The target is a bacterial glutaredoxin domain-containing protein.

Target sequence: MNIKIFTAPHCVYCRMTKRFLDMHKVRYEEINVMESKKGYEEMVKKSHQSGVPVVEVGEHIFVGFHTTELAKALGINRSLVEKIKAKIKRKHKD

Starting nanobody, numbered sequentially like the target: QVQLVESGGGLVQAGDSLRLSCAASGLISRINSIGWFRQAPGREREFVASILVSTGSTYGTDSVKGRFAISRDNAKNTMYLQMNSLKPEDTAVYYCAALVDEDSTWYRFYWGQGTQVTVSS

Co-folded model of the target and the binder:
């Protein structure tokens, strides 16, 4: 699954988004839109706006720091729910 | 929205000094940071210096360290780039840019039109 994040220097929301992806071991391509004019134009075309961060997950575009929606698209929260359910079942069985 | 207007560019000799100004107007209370970038002919745009509005902390790239200083006049909503000991390799169009906090989840970029700095040997 190809994932891109469009970022800029001094962007705290960009750093928070990257940390979220890194914590969940998600691989992604980072495009610094201040150092790549083509990258900036791609971001604007795909997201219909000129702000950062922008995350592309397949055909889906996420604008801003929104970990709940991003996690759902990446399937991250289901793994945690499954681990909690398994722990509860073991406790009650014994 | 934010508007940025640069001024102070020109033609100077190596070793000279020059001060660039960037006047900000519009929703300036939401500016997170403001800074300078430059683009020499045939090269990618590169970061020069910036100031974080909340703390006044400044940062500059290594190639200009000790020669350029960024400052801000809050009363005039104006940022300055003092450029000393100019070199021919400092020749570029200098752009002012601001990151503006739109809704606490993302920043919008605003750019000035650019001002030309030419340093002859």
């Amino acid at each position: 699954m190809n994932i891109k994040i469009f970022t800029a220097p001094h962007c705290v929301y960009c750093r928070m988004t990257k940390r979220f992806l890194d914590m969940h071991k998600v691989r992604y391509e980072e495009i610094n839109v201040m150092e790549s004019k083509k990258g900036y134009e791609e971001m604007v075309k795909k997201s219909h706006q000129s702000g950062v961060p922008v995350v592309e997950v397949g055909e889906h575009i996420f604008v801003g720091f929104h970990t709940t929606e991003l996690a759902k698209a990446l399937g991250i929260n289901r793994s945690l729910v499954e681990k909690i359910k398994a722990k509860i079942k073991r406790k009650h069985k014994d | 929205q934010v508007q940025l207007v640069e001024s102070g560019g020109g033609l100077v000799q190596a070793g000279d000094s020059l001060r660039l100004s960037c006047a900000a107007s519009g929703l300036i209370s939401r500016i997170n940071s403001i800074g300078w970038f430059r683009q020499a002919p045939g090269r990618e745009r590169e970061f020069v210096a910036s100031i974080l509005v909340s703390t006044g902390s400044t940062y500059g790239t290594d190639s200009v360290k000790g020669r350029f200083a960024i400052s801000r006049d809050n009363a005039k909503n104006t940022m300055y780039l003092q450029m000393n000991s100019l070199k021919p390799e400092d020749t570029a169009v200098y752009y002012c840019a601001a990151l503006v906090d739109e809704d606490s989840t993302w920043y919008r970029f605003y750019w000035g039109q650019g001002t030309q700095v030419t340093v002859s040997s």

Every structure and binding outcome here is a computational prediction, not a measurement.

## T105R

Q: The binder's T105, in CDR3, makes a backbone-to-backbone hydrogen bond with target F65 and rests against target H66. How does T105R affect binding?

A: Binding is predicted to suffer, so the starting design remains the running best. The mutant cannot be placed reliably on the target, leaving no contacts to read. A long, charged arginine may fit poorly where compact threonine sits.

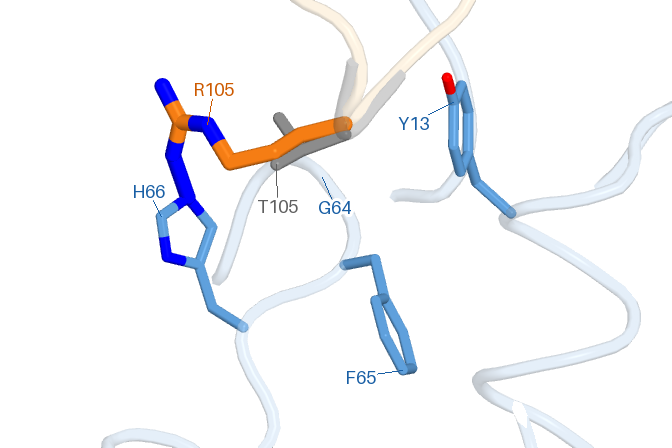
T105R near target Y13, G64, F65 and H66, with the old side chain gray, the new one orange and target residues blue. Each close-up shows one of several predicted models, with close polar atoms joined by dashes; the description keeps to bonds found in a majority of the models.

## I34V and Y107F

Q: Binder I34, in CDR1, has no consistent target contact. Y107, in CDR3, lies against target C11, V12 and Y13 and shares a backbone hydrogen bond with target V52. Is the mutant with I34V and Y107F predicted to be the better binder?

A: Yes, it is predicted better and becomes the running best. V34 makes no lasting contact either, and F107 keeps all the tyrosine's partners. Dropping the hydroxyl may suit this largely nonpolar patch, but the swaps come together, so neither can take the credit.

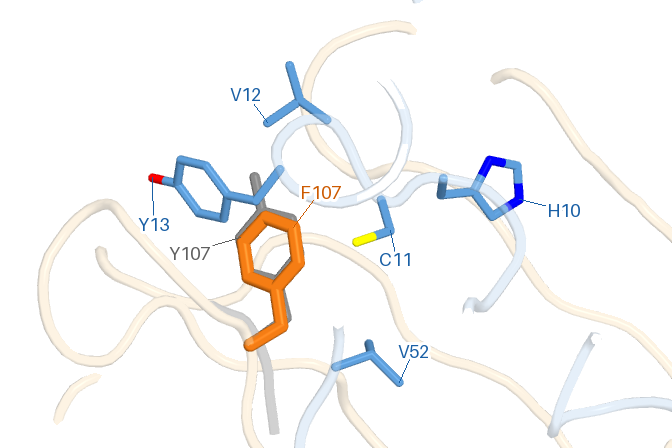
Y107F with target H10, C11, V12, Y13 and V52.

## D101P

Q: The binder's D101, in CDR3, both hydrogen-bonds to target Y13 and lies against it. Does D101P leave affinity intact?

A: No, predicted affinity drops, and D101 stays. No dependable bound structure emerges. Proline has no side-chain hydrogen-bonding group and restricts the backbone, and either feature could unsettle the loop beside Y13.

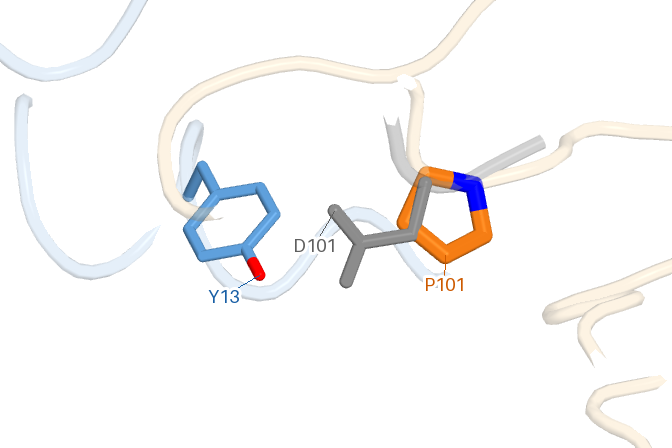
D101P with target Y13.

## N32R

Q: Binder N32, in CDR1, hydrogen-bonds to the backbone of target H10. Is N32R worth synthesizing for tighter binding?

A: No, it is predicted to bind far worse and is set aside. Its position on the target is uncertain. Asparagine's short amide probably reaches the backbone at a distance that the much longer arginine struggles to match.

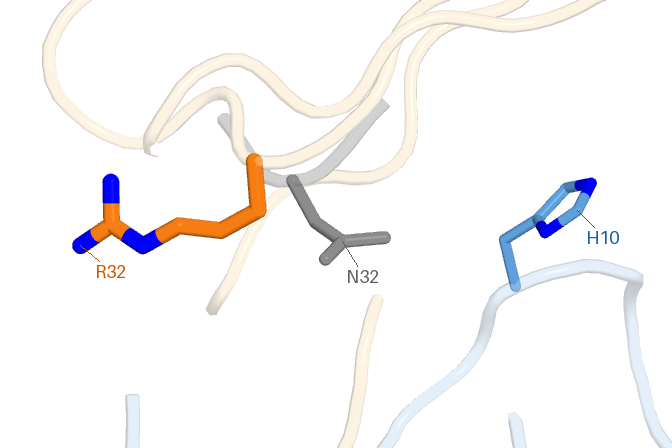
N32R with target H10.

## F109Y

Q: The binder's F109, in CDR3, nestles against target V33, M34, Y40 and V52. What does F109Y do to binding?

A: Predicted binding suffers badly, so F109 is kept. The model finds no trustworthy arrangement of the complex. The swap adds only a hydroxyl, which suggests that this hydrophobic pocket has little room for an extra atom or little tolerance for a polar one.

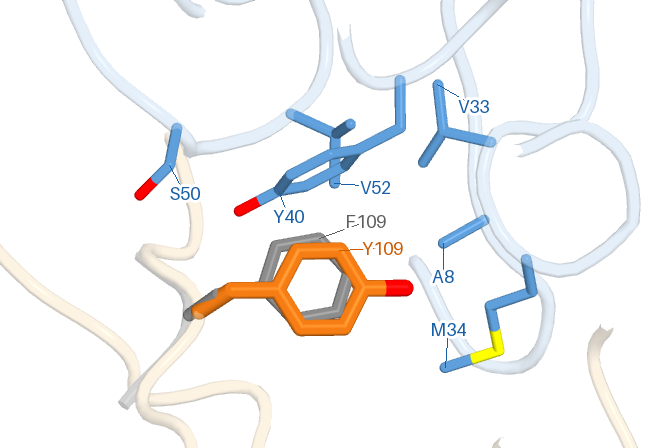
F109Y among target A8, V33, M34, Y40, S50 and V52.

## F107M and R108F

Q: In CDR3, binder F107 covers target C11, V12 and Y13 and bonds to the target V52 backbone, while R108 only grazes target S50 and G51. Do F107M and R108F together give a better predicted binder?

A: No, the pair is predicted worse and is dropped. M107 keeps the backbone bond, C11 and Y13 but loses V12, and F108 merely brushes target Q49, S50 and G51. Elsewhere, binder L99 loses target M34 and binder W106 loses target G51. Methionine may cover the patch less fully than a ring, though either swap could be responsible.

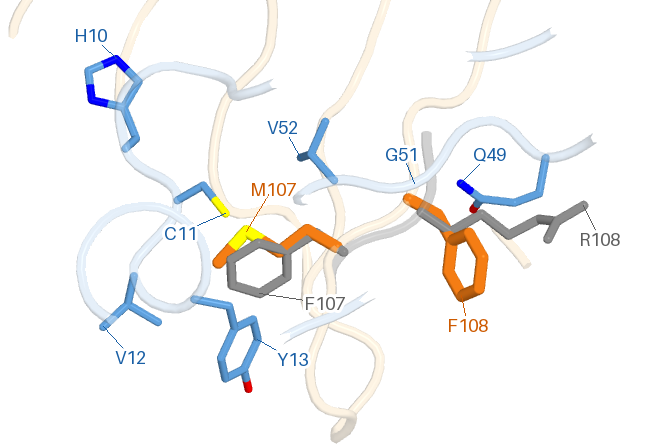
F107M and R108F with target H10, C11, V12, Y13, Q49, G51 and V52.

## N32L and D101H

Q: Binder N32 hydrogen-bonds to the target H10 backbone, and binder D101 to target Y13. Does affinity survive N32L and D101H together?

A: No, predicted affinity falls steeply, and neither swap is kept. The mutant has no reliable docked position. Leucine's side chain cannot hydrogen-bond, and histidine differs from aspartate in shape and charge. Their shares cannot be separated, but the result fits the earlier hints that both sites prefer short polar residues.

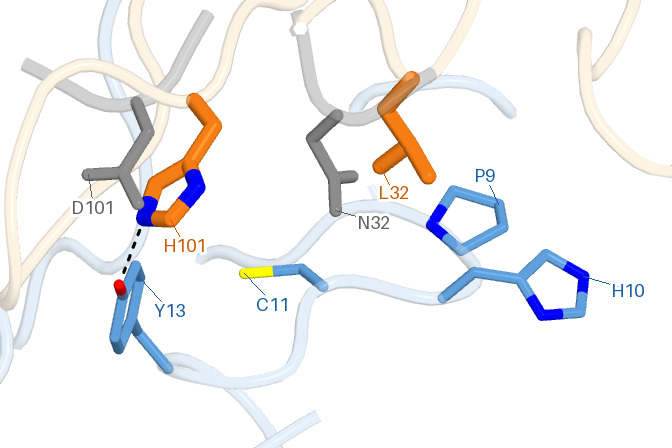
N32L and D101H with target P9, H10, C11 and Y13.

## F109H

Q: Binder F109 still sits among target V33, M34, Y40 and V52. Would F109H be worth making for a tighter binder?

A: No, it is expected to bind worse, and phenylalanine stays. H109 touches target A8, M34 and V52 and hydrogen-bonds to the target S50 backbone, but loses V33 and Y40. Binder W111 gains contact with target M34 as binder L99 loses it. Together with the tyrosine result, this suggests the pocket prefers a wholly nonpolar ring, even over one that adds a hydrogen bond.

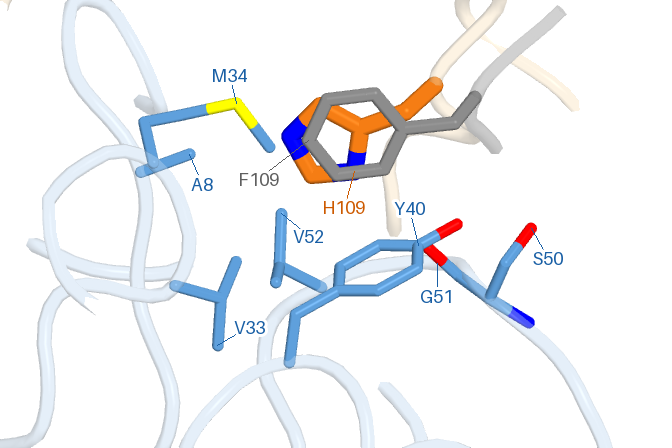
F109H among target A8, V33, M34, Y40, S50, G51 and V52.

## T105Y

Q: Binder T105 pairs its backbone with target F65 and leans on target H66. What is the effect of T105Y?

A: Binding is predicted to weaken, so the running best is unchanged. Y105 retains both interactions and also presses against F65, so the contacts do not explain the loss. As with arginine, the larger side chain may be awkward here.

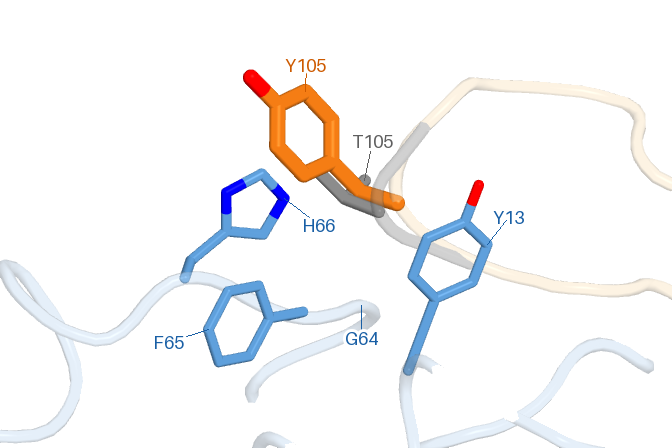
T105Y with target Y13, G64, F65 and H66.

## S104G

Q: In the running best, the binder's S104, in CDR3, makes only glancing contact with target Y13. Is S104G predicted to bind better?

A: Yes, far better, and it becomes the running best. G104 hydrogen-bonds to Y13 through its backbone, as serine does in the starting design. Glycine allows backbone angles that other residues disfavor, which probably lets the loop settle against Y13 with less strain.

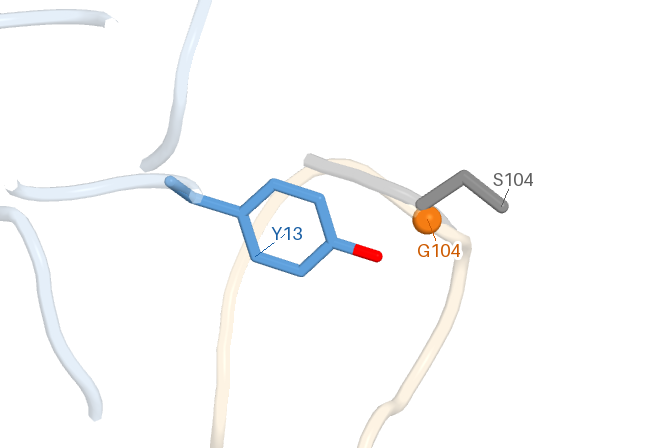
S104G with target Y13.

## S57T

Q: Binder S57, in CDR2, lies just at the edge of target H10. Does S57T preserve affinity?

A: No, predicted affinity drops sharply, and serine is retained. T57 skims H10 much as before, so the contacts offer no explanation. Threonine's branched side chain might disturb the shape of CDR2.

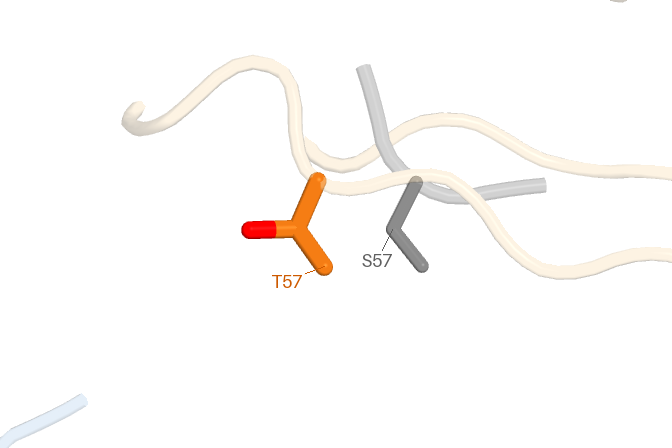
S57T, with no target residue close enough to be drawn.

## L52S

Q: The binder's L52, in CDR2, rests against target H10. Is L52S worth synthesizing if we want tighter binding?

A: Yes, likely so: it is predicted to bind better and takes over as the running best. S52 still touches H10, with no new hydrogen bond to account for the gain. A small polar side chain may sit more comfortably beside the histidine than bulky leucine does.

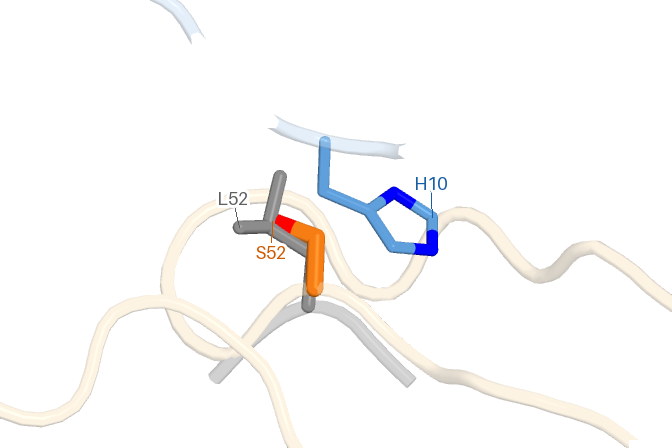
L52S with target H10.

## R108P

Q: Binder R108 has only slight contact with target S50 and G51. How does binding respond to R108P?

A: It is predicted to suffer greatly, so R108 stays. P108 grazes the same residues, but neighboring binder F109 loses the backbone-to-backbone hydrogen bond it makes with target S50 in the running best. Proline probably distorts the stretch that positions F107 and F109. A residue that hardly meets the target can still matter through its backbone.

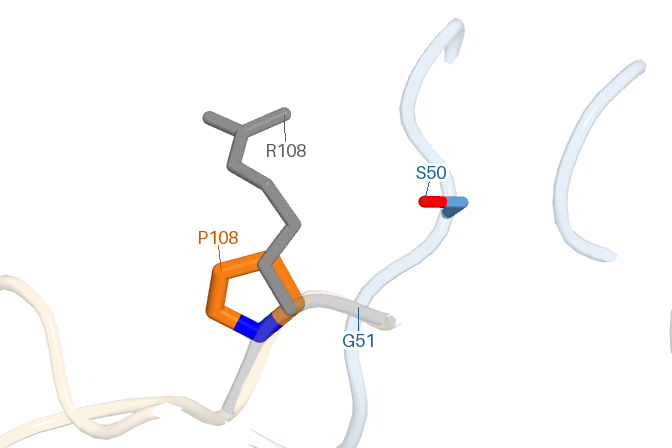
R108P with target S50 and G51.

## T105V

Q: Binder T105 continues to meet the target F65 backbone and target H66. Is T105V the better predicted binder?

A: No, it is predicted far worse and is not carried forward. V105 keeps both interactions and adds packing against F65, so again the contacts give no reason. Valine is nearly threonine's shape, so size cannot be the whole story. Arginine, tyrosine and valine all lack a hydroxyl close to the backbone, which may help threonine support the loop or face water.

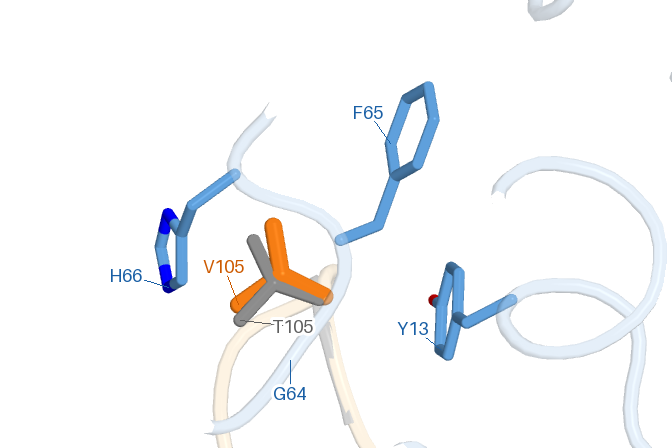
T105V with target Y13, G64, F65 and H66.

## I28T

Q: Binder I28, in CDR1, makes no sustained contact with the target. Does I28T leave affinity intact?

A: Yes, predicted affinity is about the same, and the running best keeps I28. T28 also stays clear of the target, which probably explains why a more polar residue makes little difference.

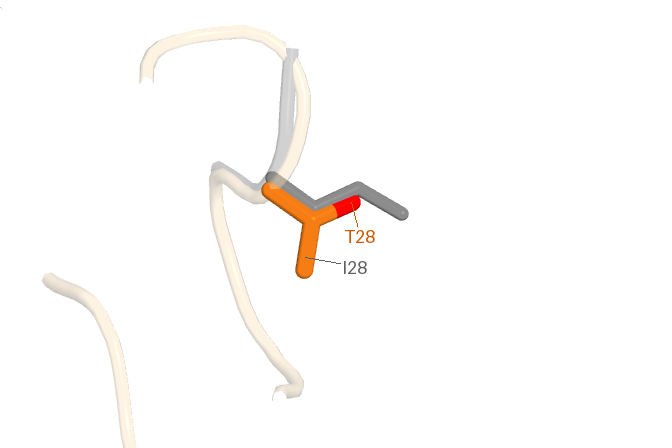
I28T, with no target residue near enough to be drawn.

## G104I

Q: Binder G104 hydrogen-bonds to target Y13 through its backbone. Is G104I worth making in pursuit of tighter binding?

A: No, it is expected to bind far worse, and glycine stays. I104 keeps the bond to Y13, while binder T105 gains contact with target G64 and a hydrogen bond to target H66. However, binder W106 loses G64, binder F109 loses its backbone bond to target S50, and binder W111 loses its hydrogen bond to target Y40. The bulky, branched residue seems to shift CDR3, consistent with glycine's advantage over serine.

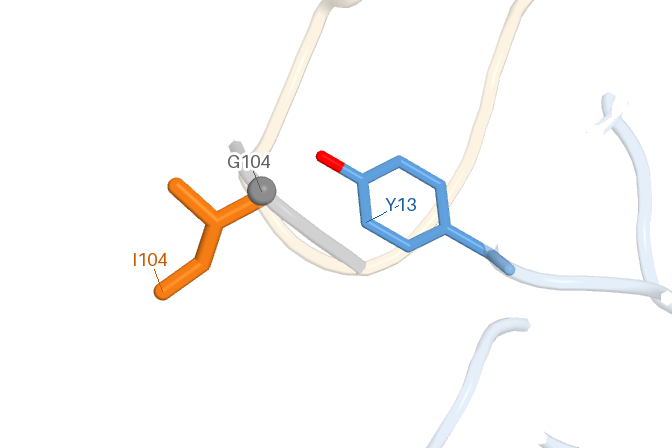
G104I with target Y13.

## What the target wants

The best design overall carries I34V, L52S, S104G and Y107F. It is predicted to bind far better than the starting design, and its interface is modelled with confidence.

Final sequence: QVQLVESGGGLVQAGDSLRLSCAASGLISRINSVGWFRQAPGREREFVASISVSTGSTYGTDSVKGRFAISRDNAKNTMYLQMNSLKPEDTAVYYCAALVDEDGTWFRFYWGQGTQVTVSS

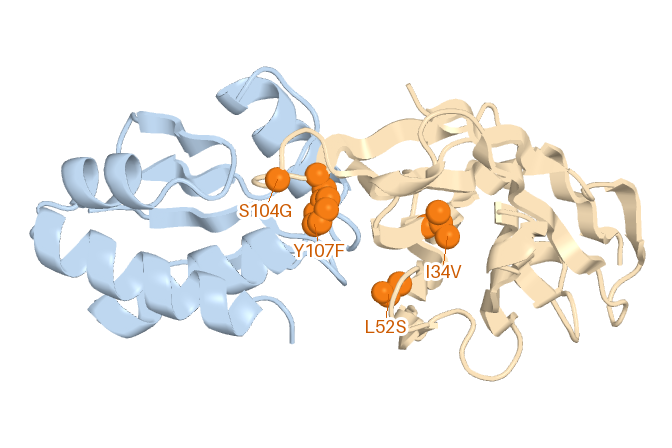
The whole final complex, with the target pale blue, the binder pale orange and side chains that differ from the start as orange spheres.

The predictions favor a CDR3 that pairs backbone with backbone: binder T105, F107 and F109 bond to target F65, V52 and S50, respectively. They favor nonpolar rings at binder 107, over target C11, V12 and Y13, and especially at 109, against target V33, M34 and Y40. Glycine is preferred at binder 104 and threonine at 105.

Around target H10 and Y13, they favor small polar binder residues: N32, S52 and S57 near the histidine, and D101 at the tyrosine. Other binder contacts go untested, including S50 with target H10, W106 with target G51, V63 and G64, Y59 with target P9 and E35, W111 with target Y40, and F37, F47 and L99 with target M34.

The predictions argue against proline at binder 101 or 108, polar rings at 109, a long side chain at 32 and bulk at 104. Even modest swaps such as S57T and T105V are predicted to be costly, and an added contact does not by itself mean better predicted binding.